Interviewer: The starting design is a 68-residue minibinder against a PRC-barrel domain-containing protein from Methanobacteriaceae.

Target: MNAKKIKGMKVLDNNGIQIGKVSDLGIECEQFKIRNILISTGGIFSKKYFTVNIEEIDKIDSNMYLKSSKEEQNIAVPLEELKVSSPEGYFFKNFQNRIVKTNEEPLLGLIKDIVFNLKDDLAFDVVIEKLHGGPLGKPSFTASLEDFSNVDILMTLKLDKNEIKKRLKLSKHKMF

Starting binder: SEELIAAIDLAFDKKDKDKKYVKDPEFAQELYNTLAKAVNDGKAATADDLRELAKKSLREYLARKRRQ

Here is the predicted structure of the unmutated complex.
């Protein structure tokens, strides 16, 4: 499950009623865990937002389905009010395009996506795109929390060049 | 050399009119050194931070060359 594919999905309650669309994913970056889903509702001139804990998601296919009803959800508010009430809130949008380095390469790549599975403990892997690529485009690979020596201001992988090269080869072969 | 190209591609996207200055090897090397130091010092964390720093570096480079 890729965060970029989930953005914009319709969110339906347990009765099949559409209650909004996915605006973003709330994450805990230091633990690489999904926390909640940011849902937008209302029209272009009156967008309001609420969050739903990730445990309340029943399934995701073409739509996102909740285990609970529309009436059980928090009241939607302007986005600014959510940020004040949850100042520690961190979203995938704010995590995207973070610089990833190694000890050998200060400018290795950027975080472009996260991948998770609802059936696991909600841990995610990051998709890292290298800054430069050949005629086939910029290559990418995945890394988990265990691959990092630092996940704060400095996003430092402890993988060496050979380990990264192996992951890049695996990513290309999965294109079939 | 690959590291220099990567710094340029990060800092100046395809549509950026300032990308033409990346053909100057002196500027390209100074740009890489500036961006790498900023990342290693924890002063730049995102692609946007690097883009902002690169534009500043270009202005300073051009001003210095005008004085020479």
């Amino acid at each position: 499950m890729n965060a970029k594919k989930i953005k914009g999905m319709k969110v339906l309650d347990n009765n099949g009623i559409q209650i909004g669309k996915v605006s973003d994913l709330g994450i805990e970056c230091e633990q690489f865990k999904i926390r909640n889903i940011l849902i937008s509702t209302g029209g272009i001139f009156s967008k309001k937002y609420f969050t739903v804990n990730i445990e309340e998601i029943d399934k995701i296919d073409s739509n996102m389905y909740l285990k609970s009803s529309k009436e059980e959800q928090n009241i939607a508010v302007p986005l600014e009010e959510l940020k004040v009430s949850s100042p520690e809130g961190y979203f995938f949008k704010n995590f995207q395009n973070r610089i990833v380095k190694t000890n050998e390469e200060p400018l290795l790549g950027l975080i472009k996506d996260i991948v998770f599975n609802l059936k696991d403990d909600l841990a995610f892997d990051v998709v890292i795109e290298k800054l430069h690529g050949g005629p086939l485009g910029k290559p990418s690979f995945t890394a988990s929390l265990e691959d990092f020596s630092n996940v704060d201001i400095l996003m430092t992988l402890k993988l060496d060049k050979n380990e990264i090269k192996k992951r890049l080869k695996l990513s290309k072969h999965k294109m079939f | 050399s690959e590291e220099l190209i990567a710094a340029i591609d990060l800092a100046f996207d395809k549509k950026d009119k300032d990308k033409k200055y990346v053909k100057d090897p002196e500027f390209a090397q100074e740009l890489y050194n500036t961006l790498a130091k900023a990342v290693n010092d924890g002063k730049a964390a995102t692609a946007d931070d690097l883009r902002e720093l690169a534009k500043k570096s270009l202005r300073e480079y051009l001003a210095r060359k005008r004085r020479q």

How does it sit?

Designer: Binder helix 1 lies against target L110, L131 and H132, and helix 3 covers target P106 and L107. Binder A45 and A47 form backbone hydrogen bonds with target I99 and N97. All structures and rankings here are computed predictions, not measurements.

Interviewer: Binder L10, in helix 1, rests against target L110 and L131. What does L10A do?

Designer: It ranks far lower. Alanine reaches only L131, and binder N40 loses target P106. The position probably needs more hydrophobic bulk than a methyl group supplies.

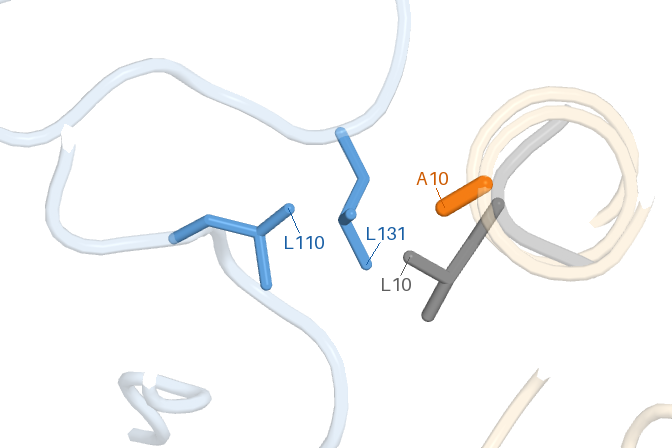
L10A beside target L110 and L131, with the old side chain gray, the new one orange and target residues blue. In every panel, a dashed line is a polar contact in that particular model; the description keeps to bonds found in a majority of the models.

Interviewer: In the same helix, D9 hydrogen-bonds to target H132. How about D9E?

Designer: That variant ranks lower. Glutamate only grazes target L131, H132 and K138. The charge is unchanged, so the extra methylene may put the carboxylate out of position.

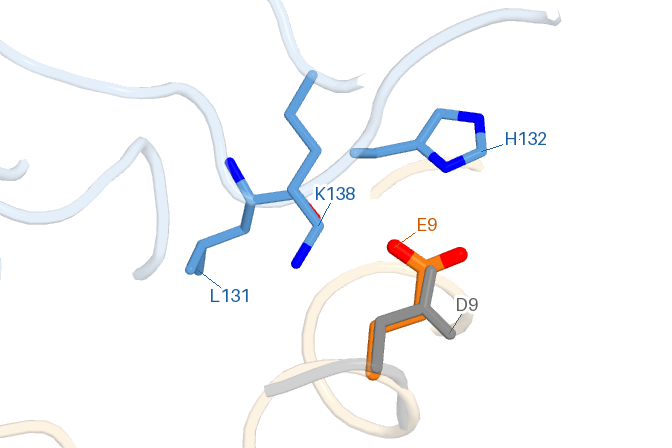
D9E with target L131, H132 and K138.

Interviewer: Binder L50, in helix 4, leans on target I99. What happens with L50W?

Designer: The ranking falls sharply, and the binder cannot be placed with confidence. Tryptophan may be too large for the space leucine fills.

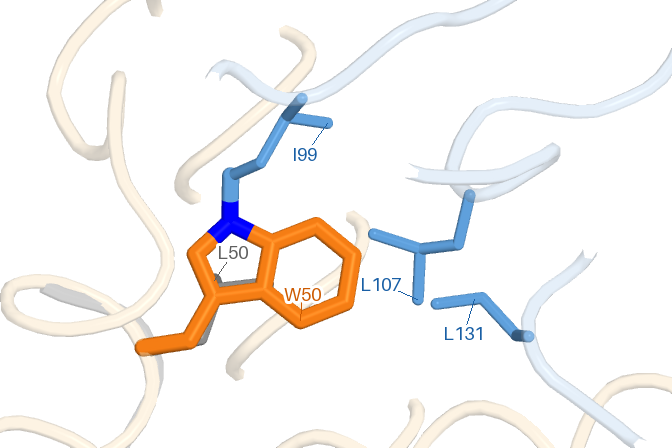
L50W with target I99, L107 and L131.

Interviewer: And L50P, at that same contact with target I99?

Designer: Far lower too, with no reliable pose. Proline lacks the backbone NH a helix uses, so it could distort helix 4 as well as remove leucine's packing.

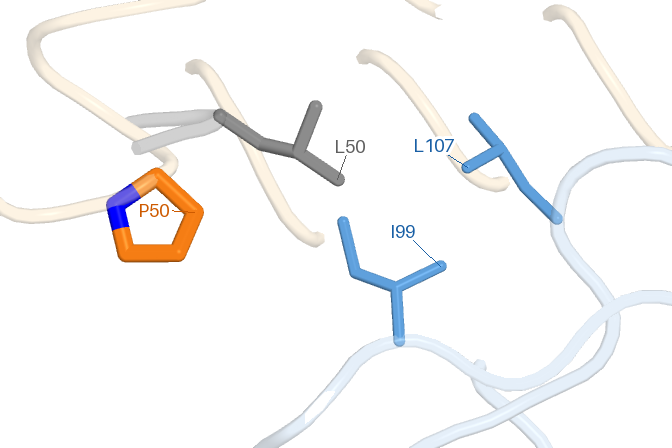
L50P with target I99 and L107.

Interviewer: L35M changes a helix 3 leucine that touches target L107. How does it fare?

Designer: It ranks about level, so the starting design remains the parent sequence. Methionine still meets L107, suggesting that a similarly sized hydrophobic residue can do the job.

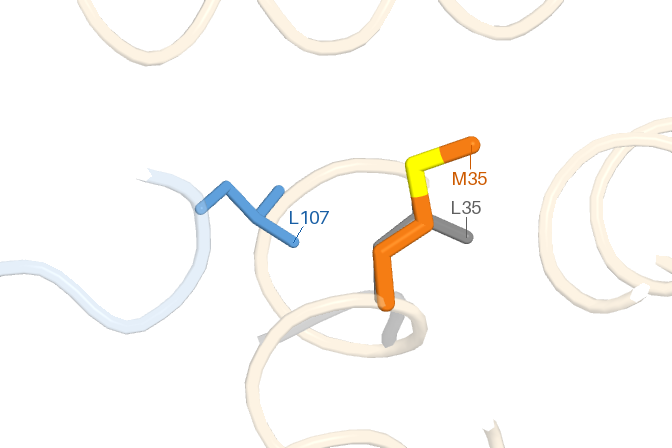
L35M with target L107.

Interviewer: Consider A36V/N40S/G42R. Binder A36 and N40, in helix 3, contact target P106, while loop residue G42 brushes target I153 and L154.

Designer: The ranking hardly moves, and none is kept. V36 touches target P106 and L107, while S40 only skims target L154. R42 forms a salt bridge with target D152 and lies against I153 and L154. However, binder I5 and D9 lose target H132, so gains and losses may cancel.

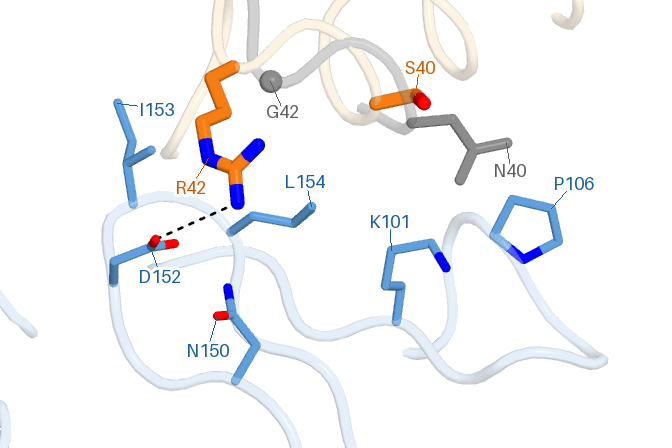
G42R and N40S with target K101, P106, N150, D152, I153 and L154.

Interviewer: Binder Y32, in helix 3, sits against target L107. What about Y32I?

Designer: It ranks much lower. Isoleucine makes no consistent target contact. Binder E2 picks up target H132, but D9 loses its hydrogen bond there, and binder V39 loses target L107. The shorter, branched side chain probably cannot match the ring's reach.

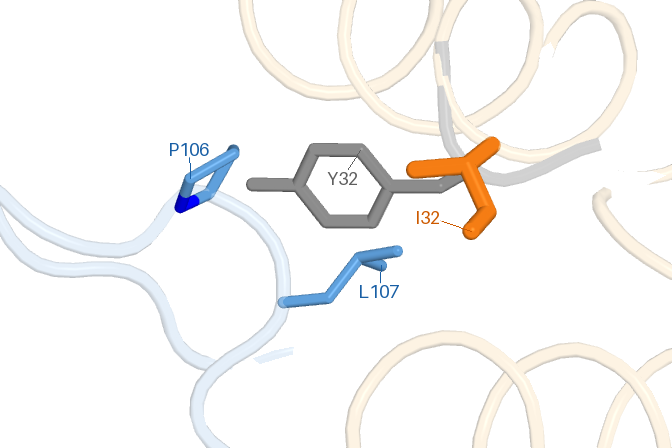
Y32I with target P106 and L107.

Interviewer: Take I5L/L10I/A45I. In helix 1, I5 touches target H132, and L10 touches target L110 and L131. Loop residue A45 pairs its backbone with target I99.

Designer: This variant ranks higher and becomes the parent sequence. L5 keeps H132, and I10 keeps L131. I45 retains the backbone bond and adds packing against target R98 and I153. Binder E2 and E3 gain salt bridges to target K130 and K161 respectively, though E2 nears the like-charged target E105 and binder A6 loses L131. The added contacts may help, but no single mutation can be credited.

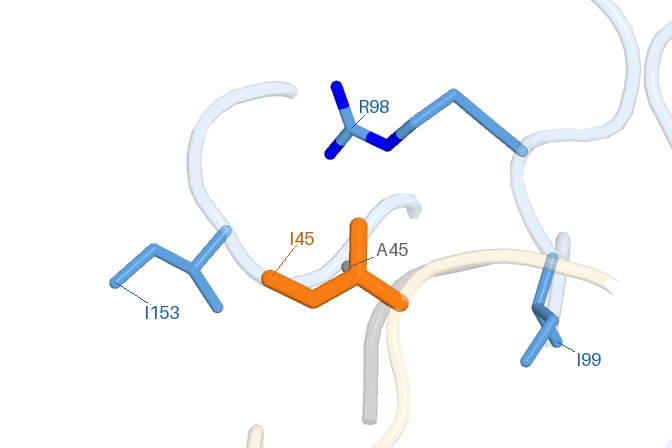
A45I with target R98, I99 and I153.

Interviewer: Binder L50 now touches both target I99 and L107. What comes of L50N?

Designer: A steep drop in rank, with no dependable placement. Asparagine is near leucine in size but polar, which probably suits these hydrophobic neighbors poorly.

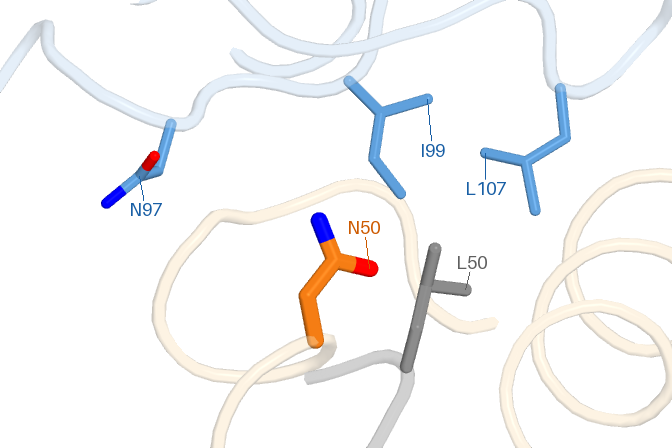
L50N with target N97, I99 and L107.

Interviewer: What about E2R/D9A/Y32W? Binder E2, in helix 1, pairs with target K130 near E105, D9 bonds to and rests on target H132, and Y32 meets target L107.

Designer: Together they rank far lower, and the pose is too uncertain to read contacts from. Charge reversal, a lost hydrogen bond or the larger ring could each contribute.

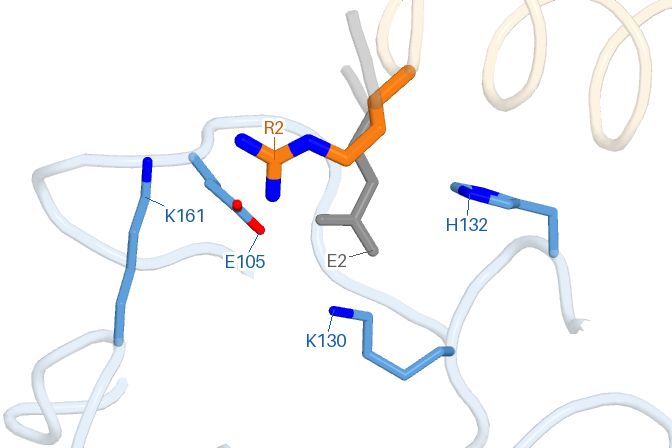
E2R with target E105, K130, H132 and K161.

Interviewer: And E2Y alone, replacing the glutamate that pairs with target K130?

Designer: It ranks about the same and is not carried forward. Tyrosine lies against target K130 and H132, but the salt bridge goes, as does the one from binder E3 to target K161. The new packing may merely repay those losses.

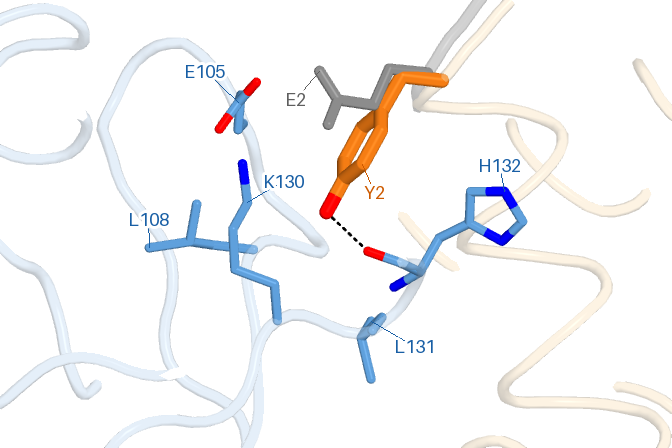
E2Y with target E105, L108, K130, L131 and H132.

Interviewer: I10L/I45A/E52K restores two starting residues and changes one in helix 4. Binder I10 touches target L131, I45 contacts target R98, I99 and I153, and E52 has no regular partner on the target.

Designer: The rank is essentially unchanged, so the parent sequence stays. L10 holds L131, A45 keeps the backbone bond and I153, and K52 stays off the target. Binder A6 regains L131, while L50 loses target L107. The two isoleucines appear dispensable, which hints that I5L mattered earlier, though E52K clouds the comparison.

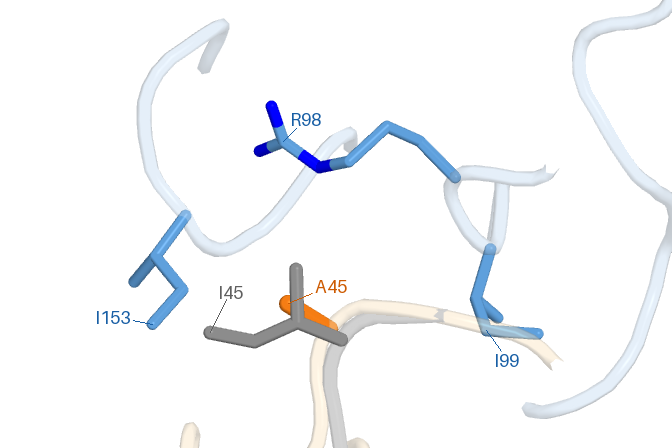
I45A with target R98, I99 and I153.

Interviewer: How does Y32I do in this parent sequence, where the tyrosine still rests on target L107?

Designer: Again it ranks far lower, this time without a trustworthy pose. The same result in two backgrounds suggests that the tyrosine helps seat the binder.

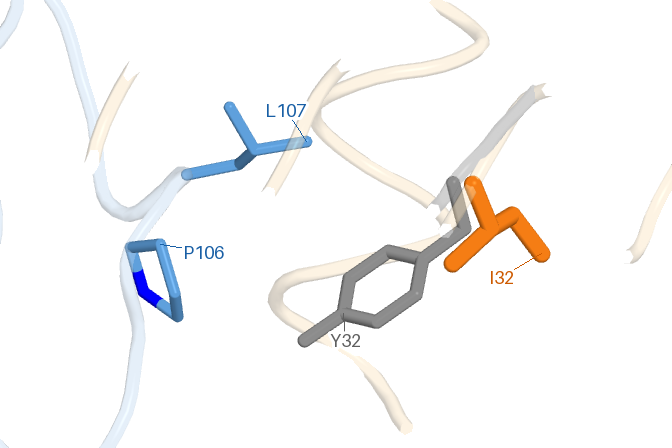
Y32I, laid onto the earlier design's pose, with target P106 and L107.

Interviewer: Binder E3, in helix 1, forms a salt bridge with target K161 and sits near the like-charged target E105. What does E3G do?

Designer: It ranks higher, giving a new parent sequence. The G3 backbone hydrogen-bonds to E105, as does binder Y32, and binder E2 no longer sits close to that charge. Removing an acidic side chain probably eases repulsion and lets E105 accept these bonds, outweighing the lost salt bridge.

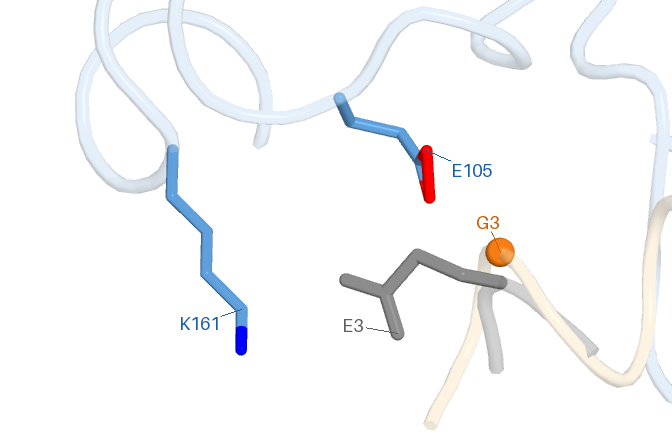
E3G with target E105 and K161.

Interviewer: Binder E2 still pairs with target K130. How does E2Y do in this parent sequence?

Designer: Here it ranks higher and is kept. Tyrosine nestles against target E105, L108, K130 and H132, and hydrogen-bonds to the backbones of target L108 and L131. Only E3G separates this from the earlier E2Y variant, so the benefit depends on that neighbor. Glycine may give the ring room or flexibility to settle.

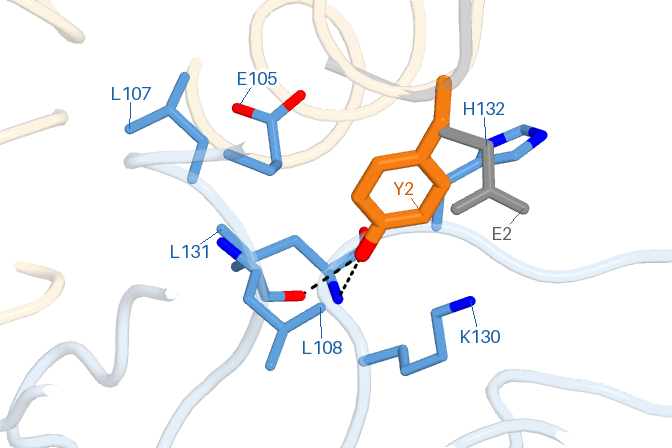
E2Y with target E105, L107, L108, K130, L131 and H132.

Interviewer: Which design ranks highest overall?

Designer: The one carrying E2Y/E3G/I5L/L10I/A45I. It ranks far higher than the start, and its predicted interface is confident.

Final binder: SYGLLAAIDIAFDKKDKDKKYVKDPEFAQELYNTLAKAVNDGKAITADDLRELAKKSLREYLARKRRQ

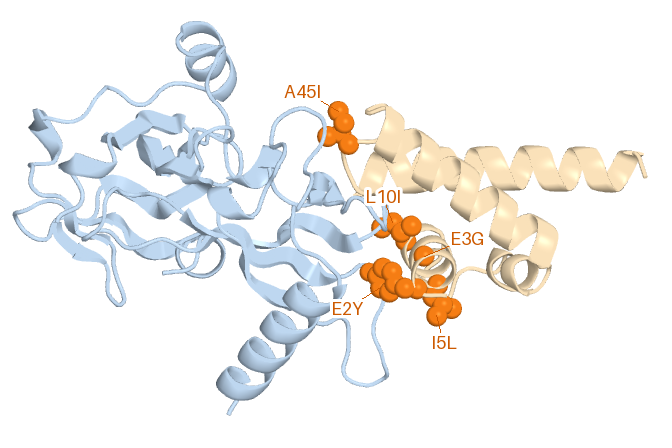
The final complex, with the target pale blue, the binder pale orange and side chains that differ from the start as orange spheres.

Interviewer: What does this target want from a binder?

Designer: The predictions favor hydrophobic cover over target I99, L107 and L131. On the binder, that means leucine at 50, tyrosine at 32, leucine or isoleucine at 10, and leucine or methionine at 35. Backbone bonds from binder positions 45 and 47 hold the target strand, with alanine or isoleucine tolerated at 45.

In helix 1, they favor L5 and D9 against target H132, and tyrosine at 2 paired with glycine at 3, which offers target E105 hydrogen bonds in place of nearby negative charge. They argue against shrinking binder position 10 to alanine, lengthening D9 to glutamate, replacing Y32 with isoleucine, or putting a very bulky, polar or helix-breaking residue at 50.